Designing a minibinder against a Burkholderia Fis family regulator

The target is a Fis family transcriptional regulator from Burkholderia, possibly just one domain of the full protein.

Target sequence: MRKATSRSRRPLTKTQLLPLPAEQARRLSLKHHLALAVLRDGRGDVETVATLVNMLHLAYFLRVIGDTELDRYRRAEAALDACVARAERGEPWSLTADERTSLEQLVTTHDAQLATVPVHRYLDAWDCVQRVIVPGGRSPIVPVAGADQ

The starting design is a helical minibinder of 82 residues: SMTIREYAERLIKILVDAGIDPNDFMQGIVEGRLFVPPGLLPTAEELERALRTHEFSPKTREALEQIIALAREYDRSVEEAQ

The predicted pose of the binder on its target:
Amino acid sequence: MRKATSRSRRPLTKTQLLPLPAEQARRLSLKHHLALAVLRDGRGDVETVATLVNMLHLAYFLRVIGDTELDRYRRAEAALDACVARAERGEPWSLTADERTSLEQLVTTHDAQLATVPVHRYLDAWDCVQRVIVPGGRSPIVPVAGADQ
Amino acid sequence: SMTIREYAERLIKILVDAGIDPNDFMQGIVEGRLFVPPGLLPTAEELERALRTHEFSPKTREALEQIIALAREYDRSVEEAQ
């Protein structure tokens, strides 16, 4: 029997068990709020949206155990998809009022996650995000049953 | 006290009023020069270092000084709320 994959199962370091340092959490939160403000003002670009999509997926993977309400993630995803669709038609990178509300609620949820998440959970969630951002990758967010494709 | 949302909104206003592209700023680029590691939002300390080591236009220098002051105002606001 092969030894339990010691390379892939190394014990967590003390640093990885601690929460994200407050300064790092604030820098991330500020980046996300700035990206949202830029997009809201019609000054965004594809990188602005990519920042918010990565934040969305990270927030999804960091959701509280037992949280079955996926609507906040679905609404934020729909808002970003609609923003991209309009920009692909040559319209400004901007958000409708409802889209702004959906993304503001998501950013606020994620601010709270960043304030309490242990480093190892943050890194694991980010690793999950890396696996879904490949070309042709599908959204990890479970759709509503029977929703259009 | 000041929320993180209010902080971000004041930051974008400073950048826009100075003609600094917020997308570049988020990547550590000002006046076409990378002054912090890419992909990181600069800290007040990194901006202070940049002002000491790089030449920026007067308008950009003034904006960066305002951003440093804003960052410090936010930090004080957070500490006083505790």

The site on the target runs along a helical stretch from Glu23 to Asp41, through a loop containing Arg43, Gly44 and Asp45, and on to Thr48, with Glu104 and Asp111 nearby. It mixes charged side chains with hydrophobic ones such as Leu30, Leu34 and Val38.

Every structure and outcome here is computed, and none has been measured. Each step mutates the working design, meaning the best so far, and is compared with it.

Q: What does T43R do to the starting design?

A: It scores below the original. Thr43, in a binder loop, rests against the target's Arg27. Arginine keeps that contact but brings positive charge close to positive charge. The repulsion probably outweighs the packing gained elsewhere, against the target's Arg26 and Leu34.

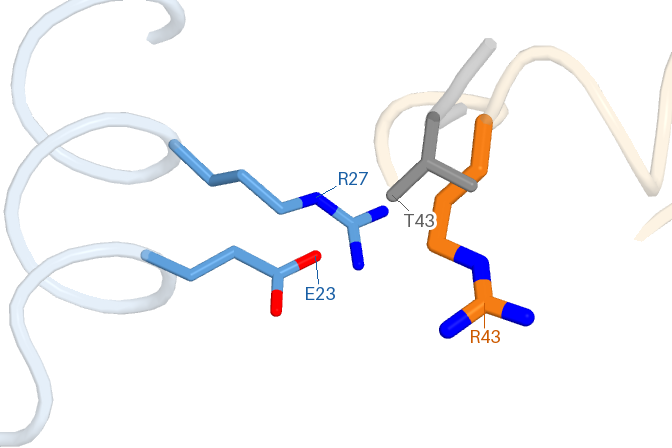
T43R near the target's Glu23 and Arg27, with the old side chain gray, the new one orange and target residues blue. Here and below, any dashes link polar atoms that lie close in one sampled model; the text counts only contacts that most of the models share.

Q: How does N23H+T43E fare?

A: The calculation disfavors the pair. Asn23, on binder helix 2, hydrogen-bonds to the target's Thr48 and the backbone of its Arg43, whereas histidine only leans on the target's Glu47. The binder's Glu43 gains a salt bridge to Arg27 but approaches the like-charged Glu23 of the target. Contacts from the binder's Ile12 and Val16 also lapse. Either mutation could be responsible.

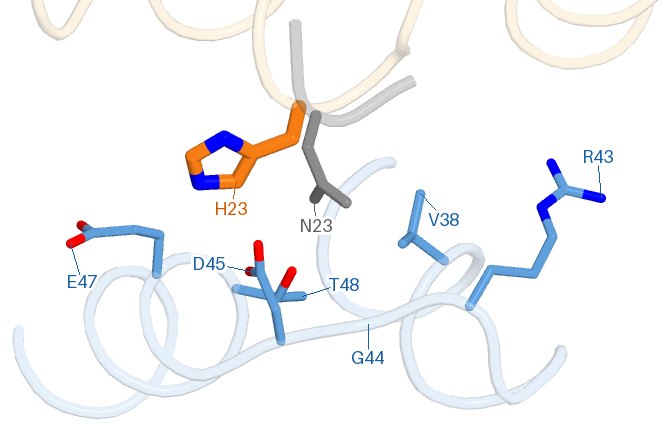
N23H with the target's Arg43, Glu47 and Thr48.

Q: What happens with I4N+E46W?

A: This is expected to be a much weaker binder. Ile4, on binder helix 1, ordinarily lies against the target's Ser29, Leu30 and His33, while Glu46, on binder helix 3, forms a salt bridge with Arg27. The mutations remove a hydrophobic side chain and a complementary charge together. No reliable bound arrangement emerges, so the new contacts are unknown.

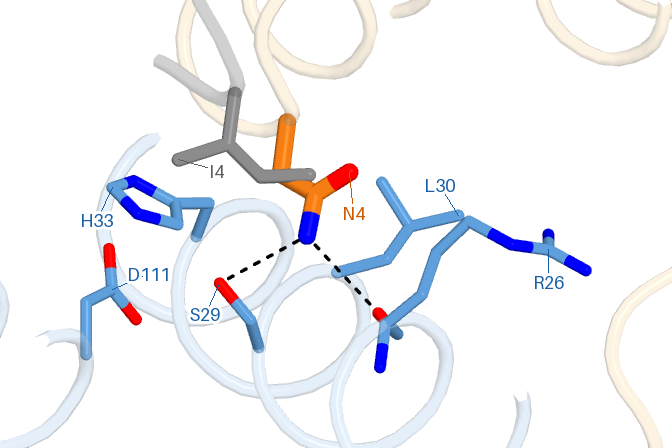
I4N with the target's Ser29, Leu30 and His33.

Q: And P37E?

A: It scores about level with the working design, which stays as it is. Neither proline nor glutamate at this binder loop position holds a lasting contact with the target. The nearby Leu40 and Leu41 of the binder pick up some packing, without evident benefit.

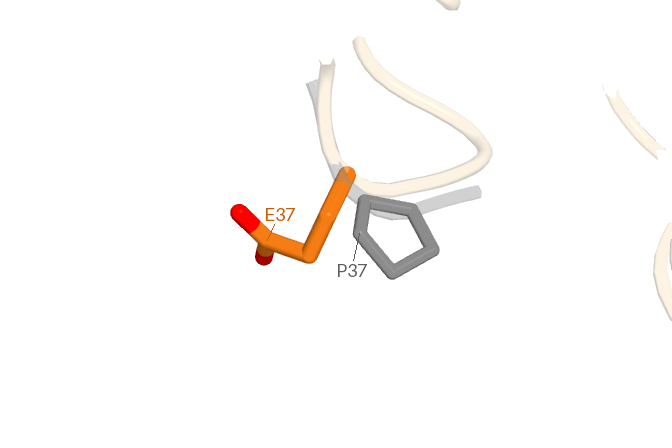
P37E, with no target residue close enough to be drawn.

Q: What comes of A8G?

A: The calculation strongly disfavors it. Ala8, on binder helix 1, sits against the target's His33. Glycine loses that contact and only grazes Leu30 and Leu34. The missing methyl group may leave a gap, and glycine's flexibility also tends to destabilize helices.

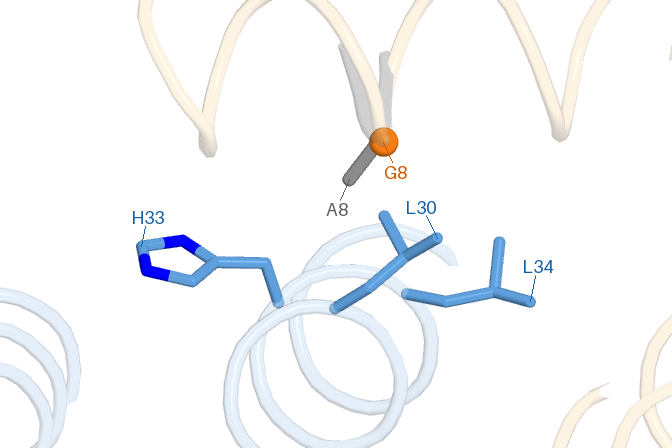
A8G with the target's Leu30, His33 and Leu34.

Q: Where does P37E+E79R land?

A: Roughly even with the working design, and it is not kept. Neither the loop position nor position 79, on binder helix 4, engages the target steadily before or after. The binder's Arg5 does lose its salt bridge with the target's Glu104, though it also leaves the like-charged Arg40, hinting that this bridge is dispensable.

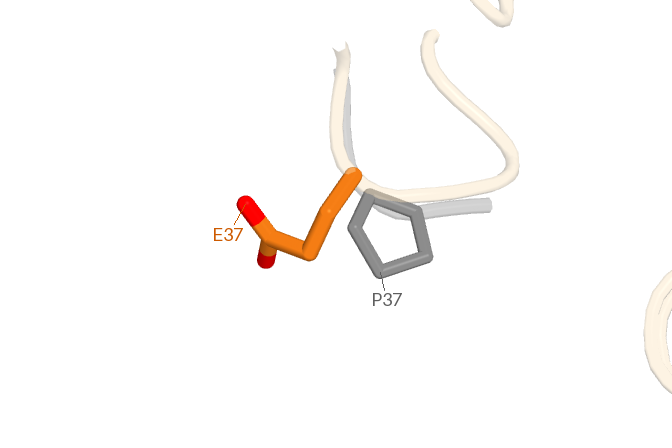
P37E from this pair, with no target residue within drawing range.

Q: What is the effect of R5Q+E9Q?

A: The calculation has no real preference, so the working design stands. On binder helix 1, Arg5 pairs with the target's Glu104 and Glu9 with its Arg40. The neutral glutamines give up both bridges, with Gln5 just brushing His33. Perhaps the bridges contribute little, or their loss is offset by relief of the repulsion between Arg5 and Arg40 and by new packing on the target's Leu34 and Val38.

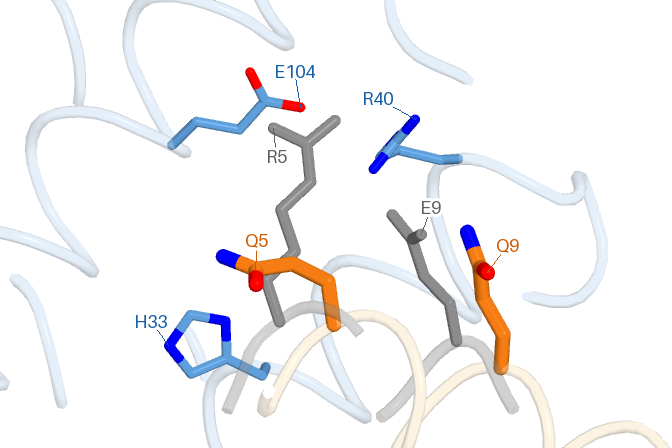
R5Q+E9Q with the target's His33, Arg40 and Glu104.

Q: How about I4V+N23L?

A: The pair scores far below the working design. The binder's shorter Val4 still reaches the target's Leu30 and His33 but no longer Ser29. Its Leu23 rests against the target's Asp45 and cannot make asparagine's side-chain hydrogen bonds. The binder's Pro22 also slips off Val38. A hydrophobic group facing a polar loop looks a poor match, though the valine may share the cost.

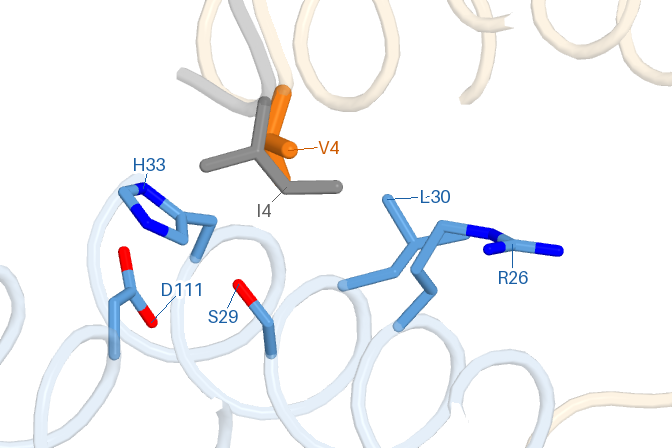
I4V with the target's Ser29, Leu30 and His33.

Q: What does L41Y bring?

A: It is expected to be a weaker binder. Leu41, in the binder loop, nestles against the target's Leu30 and Lys31 while its backbone hydrogen-bonds to Arg27. Tyrosine keeps that bond and the Leu30 contact, but trades Lys31 for Leu34. The binder's Pro22 loses Val38 too, suggesting that the bulky ring shifts the fit.

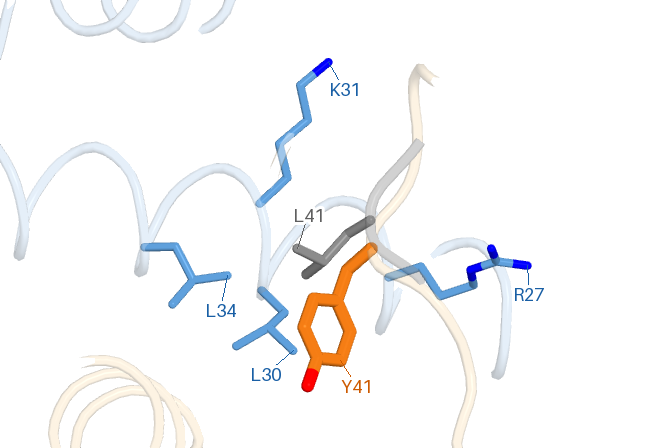
L41Y with the target's Arg27, Leu30, Lys31 and Leu34.

Q: What about M26Q?

A: The design is heavily disfavored by the calculation. Met26, on binder helix 2, covers the target's Leu34 and Ala35, and glutamine retains only Leu34. The side chains are similar in length, so the likely problem is a polar amide, which needs hydrogen-bond partners, placed against a nonpolar surface.

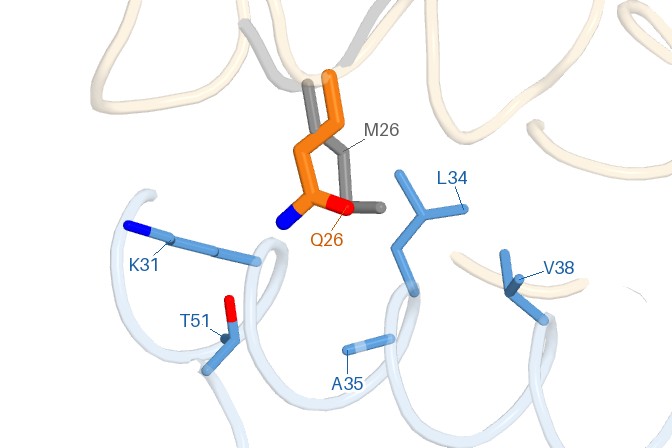
M26Q with the target's Lys31, Leu34, Ala35 and Val38.

Q: How does V16L+N23F turn out?

A: A much weaker binder is expected. In the working design, Val16 of helix 1 touches the target's Arg43 and Asn23 hydrogen-bonds to that same residue's backbone. Both replacements are larger, and phenylalanine has no polar group to offer. Crowding at the target loop is plausible, but the complex is too uncertain to read contacts from.

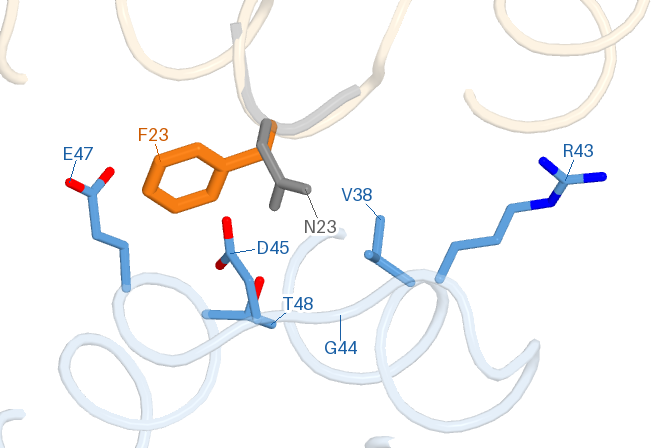
N23F with the target's Arg43, Asp45 and Thr48.

Q: What follows from N23H+L40S?

A: It scores well below the working design, by a large margin. The binder's His23 again exchanges asparagine's hydrogen bonds for contact with the target's Glu47. Binder loop position 40 only skims Arg27, whether leucine or serine, yet the salt bridge from the binder's Glu46 to Arg27 disappears. Losing polar links at both ends of the site may explain the drop.

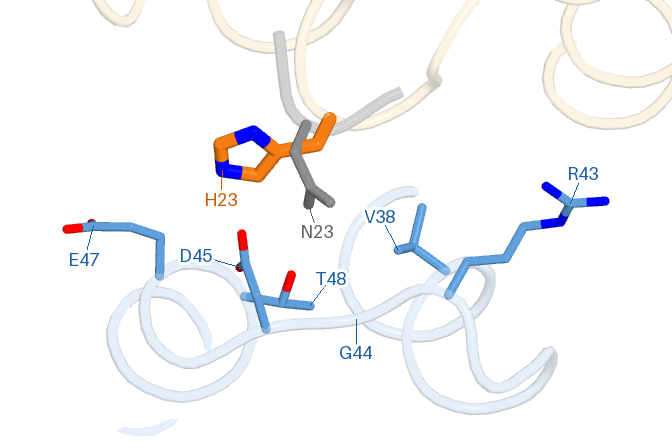
N23H from this pair, with the target's Arg43, Glu47 and Thr48.

Q: What does E46R do?

A: The calculation disfavors it sharply. The binder's Glu46 pairs with the target's Arg27, whereas arginine finds no stable contact. With only this position mutated, the result is good evidence that a negative charge opposite Arg27 matters.

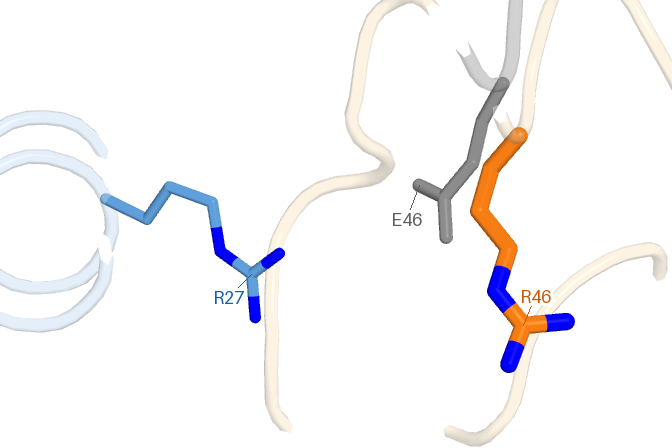
E46R with the target's Arg27.

Q: What is the verdict on Y7H?

A: It scores above the working design and takes its place. Both tyrosine and the smaller histidine, on binder helix 1, lie against the target's Leu30. Elsewhere, the binder's Val78 meets the target's Arg26, and its Arg5 is no longer close to the like-charged Arg40. A small adjustment in fit may help, but the contacts at position 7 do not explain the gain.

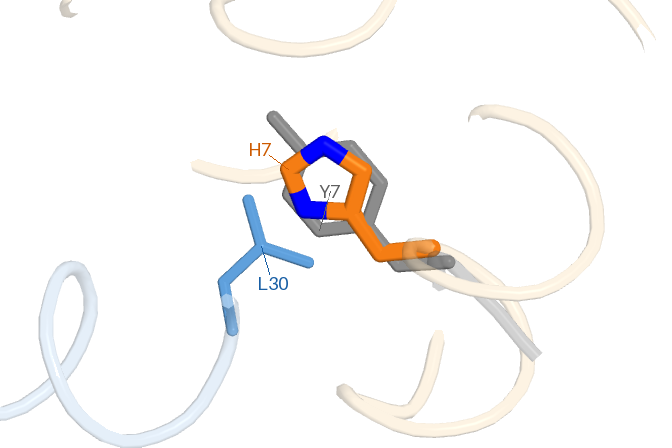
Y7H with the target's Leu30.

Q: With His7 in place, how does L41A+E46K do?

A: This is expected to be a far weaker binder. The binder's Ala41 preserves the backbone hydrogen bond to the target's Arg27 but is too short to reach Leu30 and Lys31. Its Lys46 turns attraction to Arg27 into repulsion. The binder's Leu11 and Pro22 lose packing as well. The charge reversal echoes E46R, so the alanine's own cost is unclear.

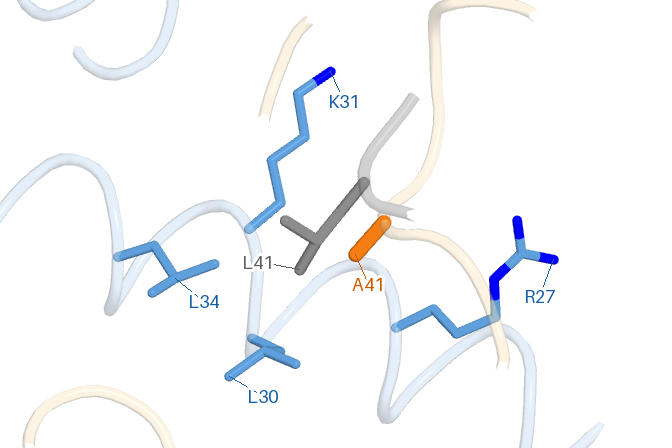
L41A with the target's Arg27, Leu30 and Lys31.

Q: What do we get from I12L+F25Y?

A: The calculation favors the pair, and both mutations join His7 in the working design. Leu12, on binder helix 1, covers the target's Leu34, Ala37 and Val38, just as isoleucine does. Tyr25, on binder helix 2, lightly touches Leu34, where phenylalanine has no steady contact, and the binder's Ala8 now reaches Leu34 too. A snugger fit around that leucine is a reasonable guess, though neither mutation can be credited alone.

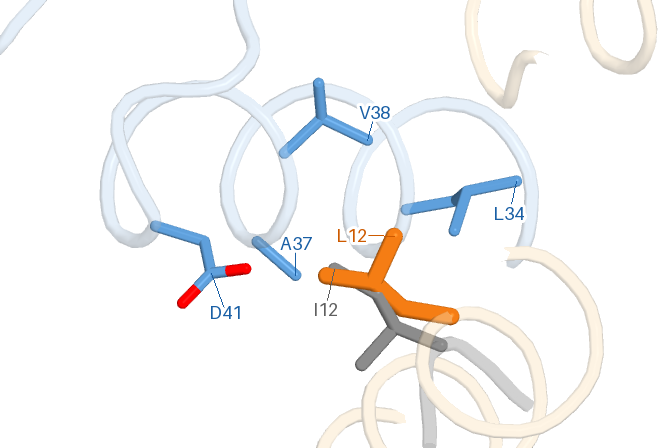
I12L with the target's Leu34, Ala37 and Val38.

Q: How does P22W+Y25E compare?

A: It scores far below the working design. On binder helix 2, Pro22 sits on the target's Val38, but the large tryptophan contacts Leu34 instead, and Glu25 gives up tyrosine's light touch. The binder's Asn23 loses its hydrogen bonds, while its Asp21 comes near the target's like-charged Asp45. Together the mutations appear to dislodge this end of the helix.

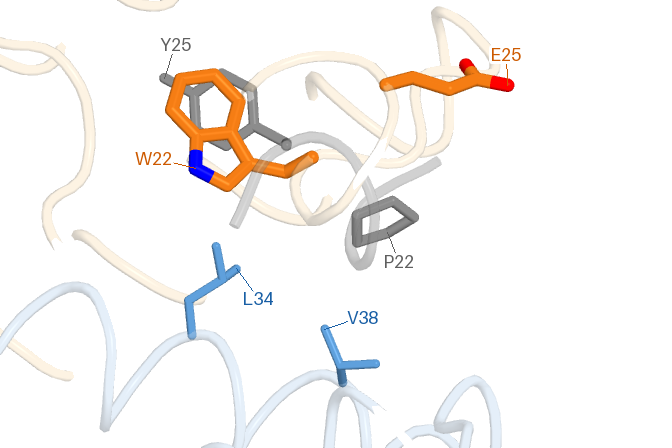
P22W+Y25E with the target's Leu34 and Val38.

Q: What difference does L40E make?

A: It scores about the same, and leucine is retained. Leu40, in the binder loop, now rests on the target's Arg27, and glutamate keeps that contact while adding a salt bridge. Since the binder's Glu46 already pairs with Arg27, another acid may have little to add.

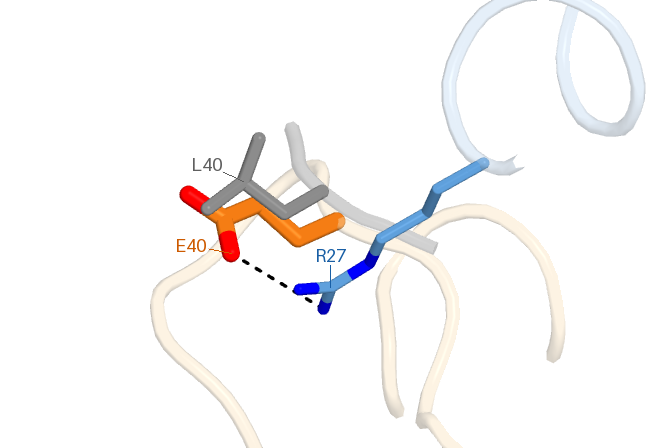
L40E with the target's Arg27.

Q: How does A8M+Q27N come out?

A: The calculation disfavors it. The binder's Met8 adds the target's Leu30 to alanine's contacts with His33 and Leu34, and Asn27, on binder helix 2, just grazes Lys31. However, the binder's His7 loses Leu30, its Leu12 loses Leu34, and its Asn23 loses the bond to the Arg43 backbone. Methionine may wedge the surfaces apart, although its effect is not isolated.

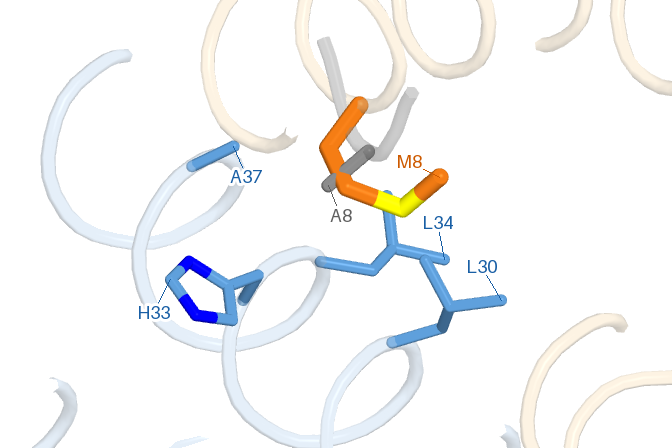
A8M with the target's Leu30, His33 and Leu34.

The best design overall carries Y7H+I12L+F25Y. It scores far above the starting design, and its interface is predicted with confidence.

Final sequence: SMTIREHAERLLKILVDAGIDPNDYMQGIVEGRLFVPPGLLPTAEELERALRTHEFSPKTREALEQIIALAREYDRSVEEAQ

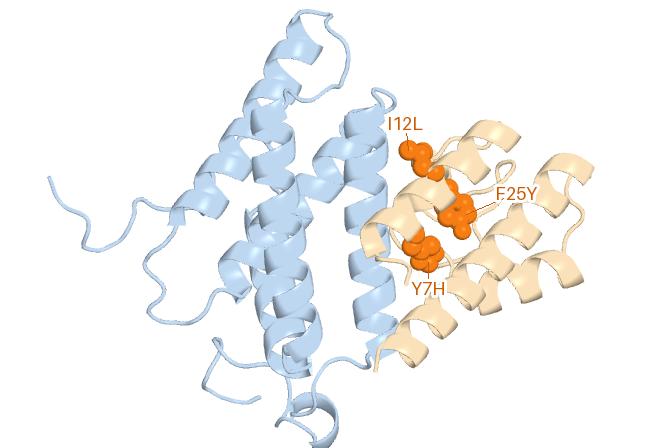
The whole final complex, with the target pale blue, the binder pale orange and side chains that differ from the start as orange spheres.

So what does this target want? The predictions favor a close hydrophobic fit along its Leu30, His33, Leu34 and Val38. On the binder, that means methionine at 26 rather than a polar amide, leucine at 41 rather than tyrosine, and alanine at 8, where glycine fares badly and methionine, tried in a pair, brings no gain. They also favor His7, and Leu12 together with Tyr25. Ile4 and Pro22 seem worth keeping, though both are tested only in pairs.

At the edges of this patch, the predictions favor specific polar partners. Binder position 46 should be acidic, facing the target's Arg27, and positive charge at 43 or 46 is best avoided. Asparagine suits binder position 23, bonding to the target's Thr48 and Arg43 backbone, and every design replacing it scores lower, albeit always with a second mutation. Not every salt bridge counts: removing those at binder positions 5 and 9 together, or adding one at 40, leaves predicted binding about the same.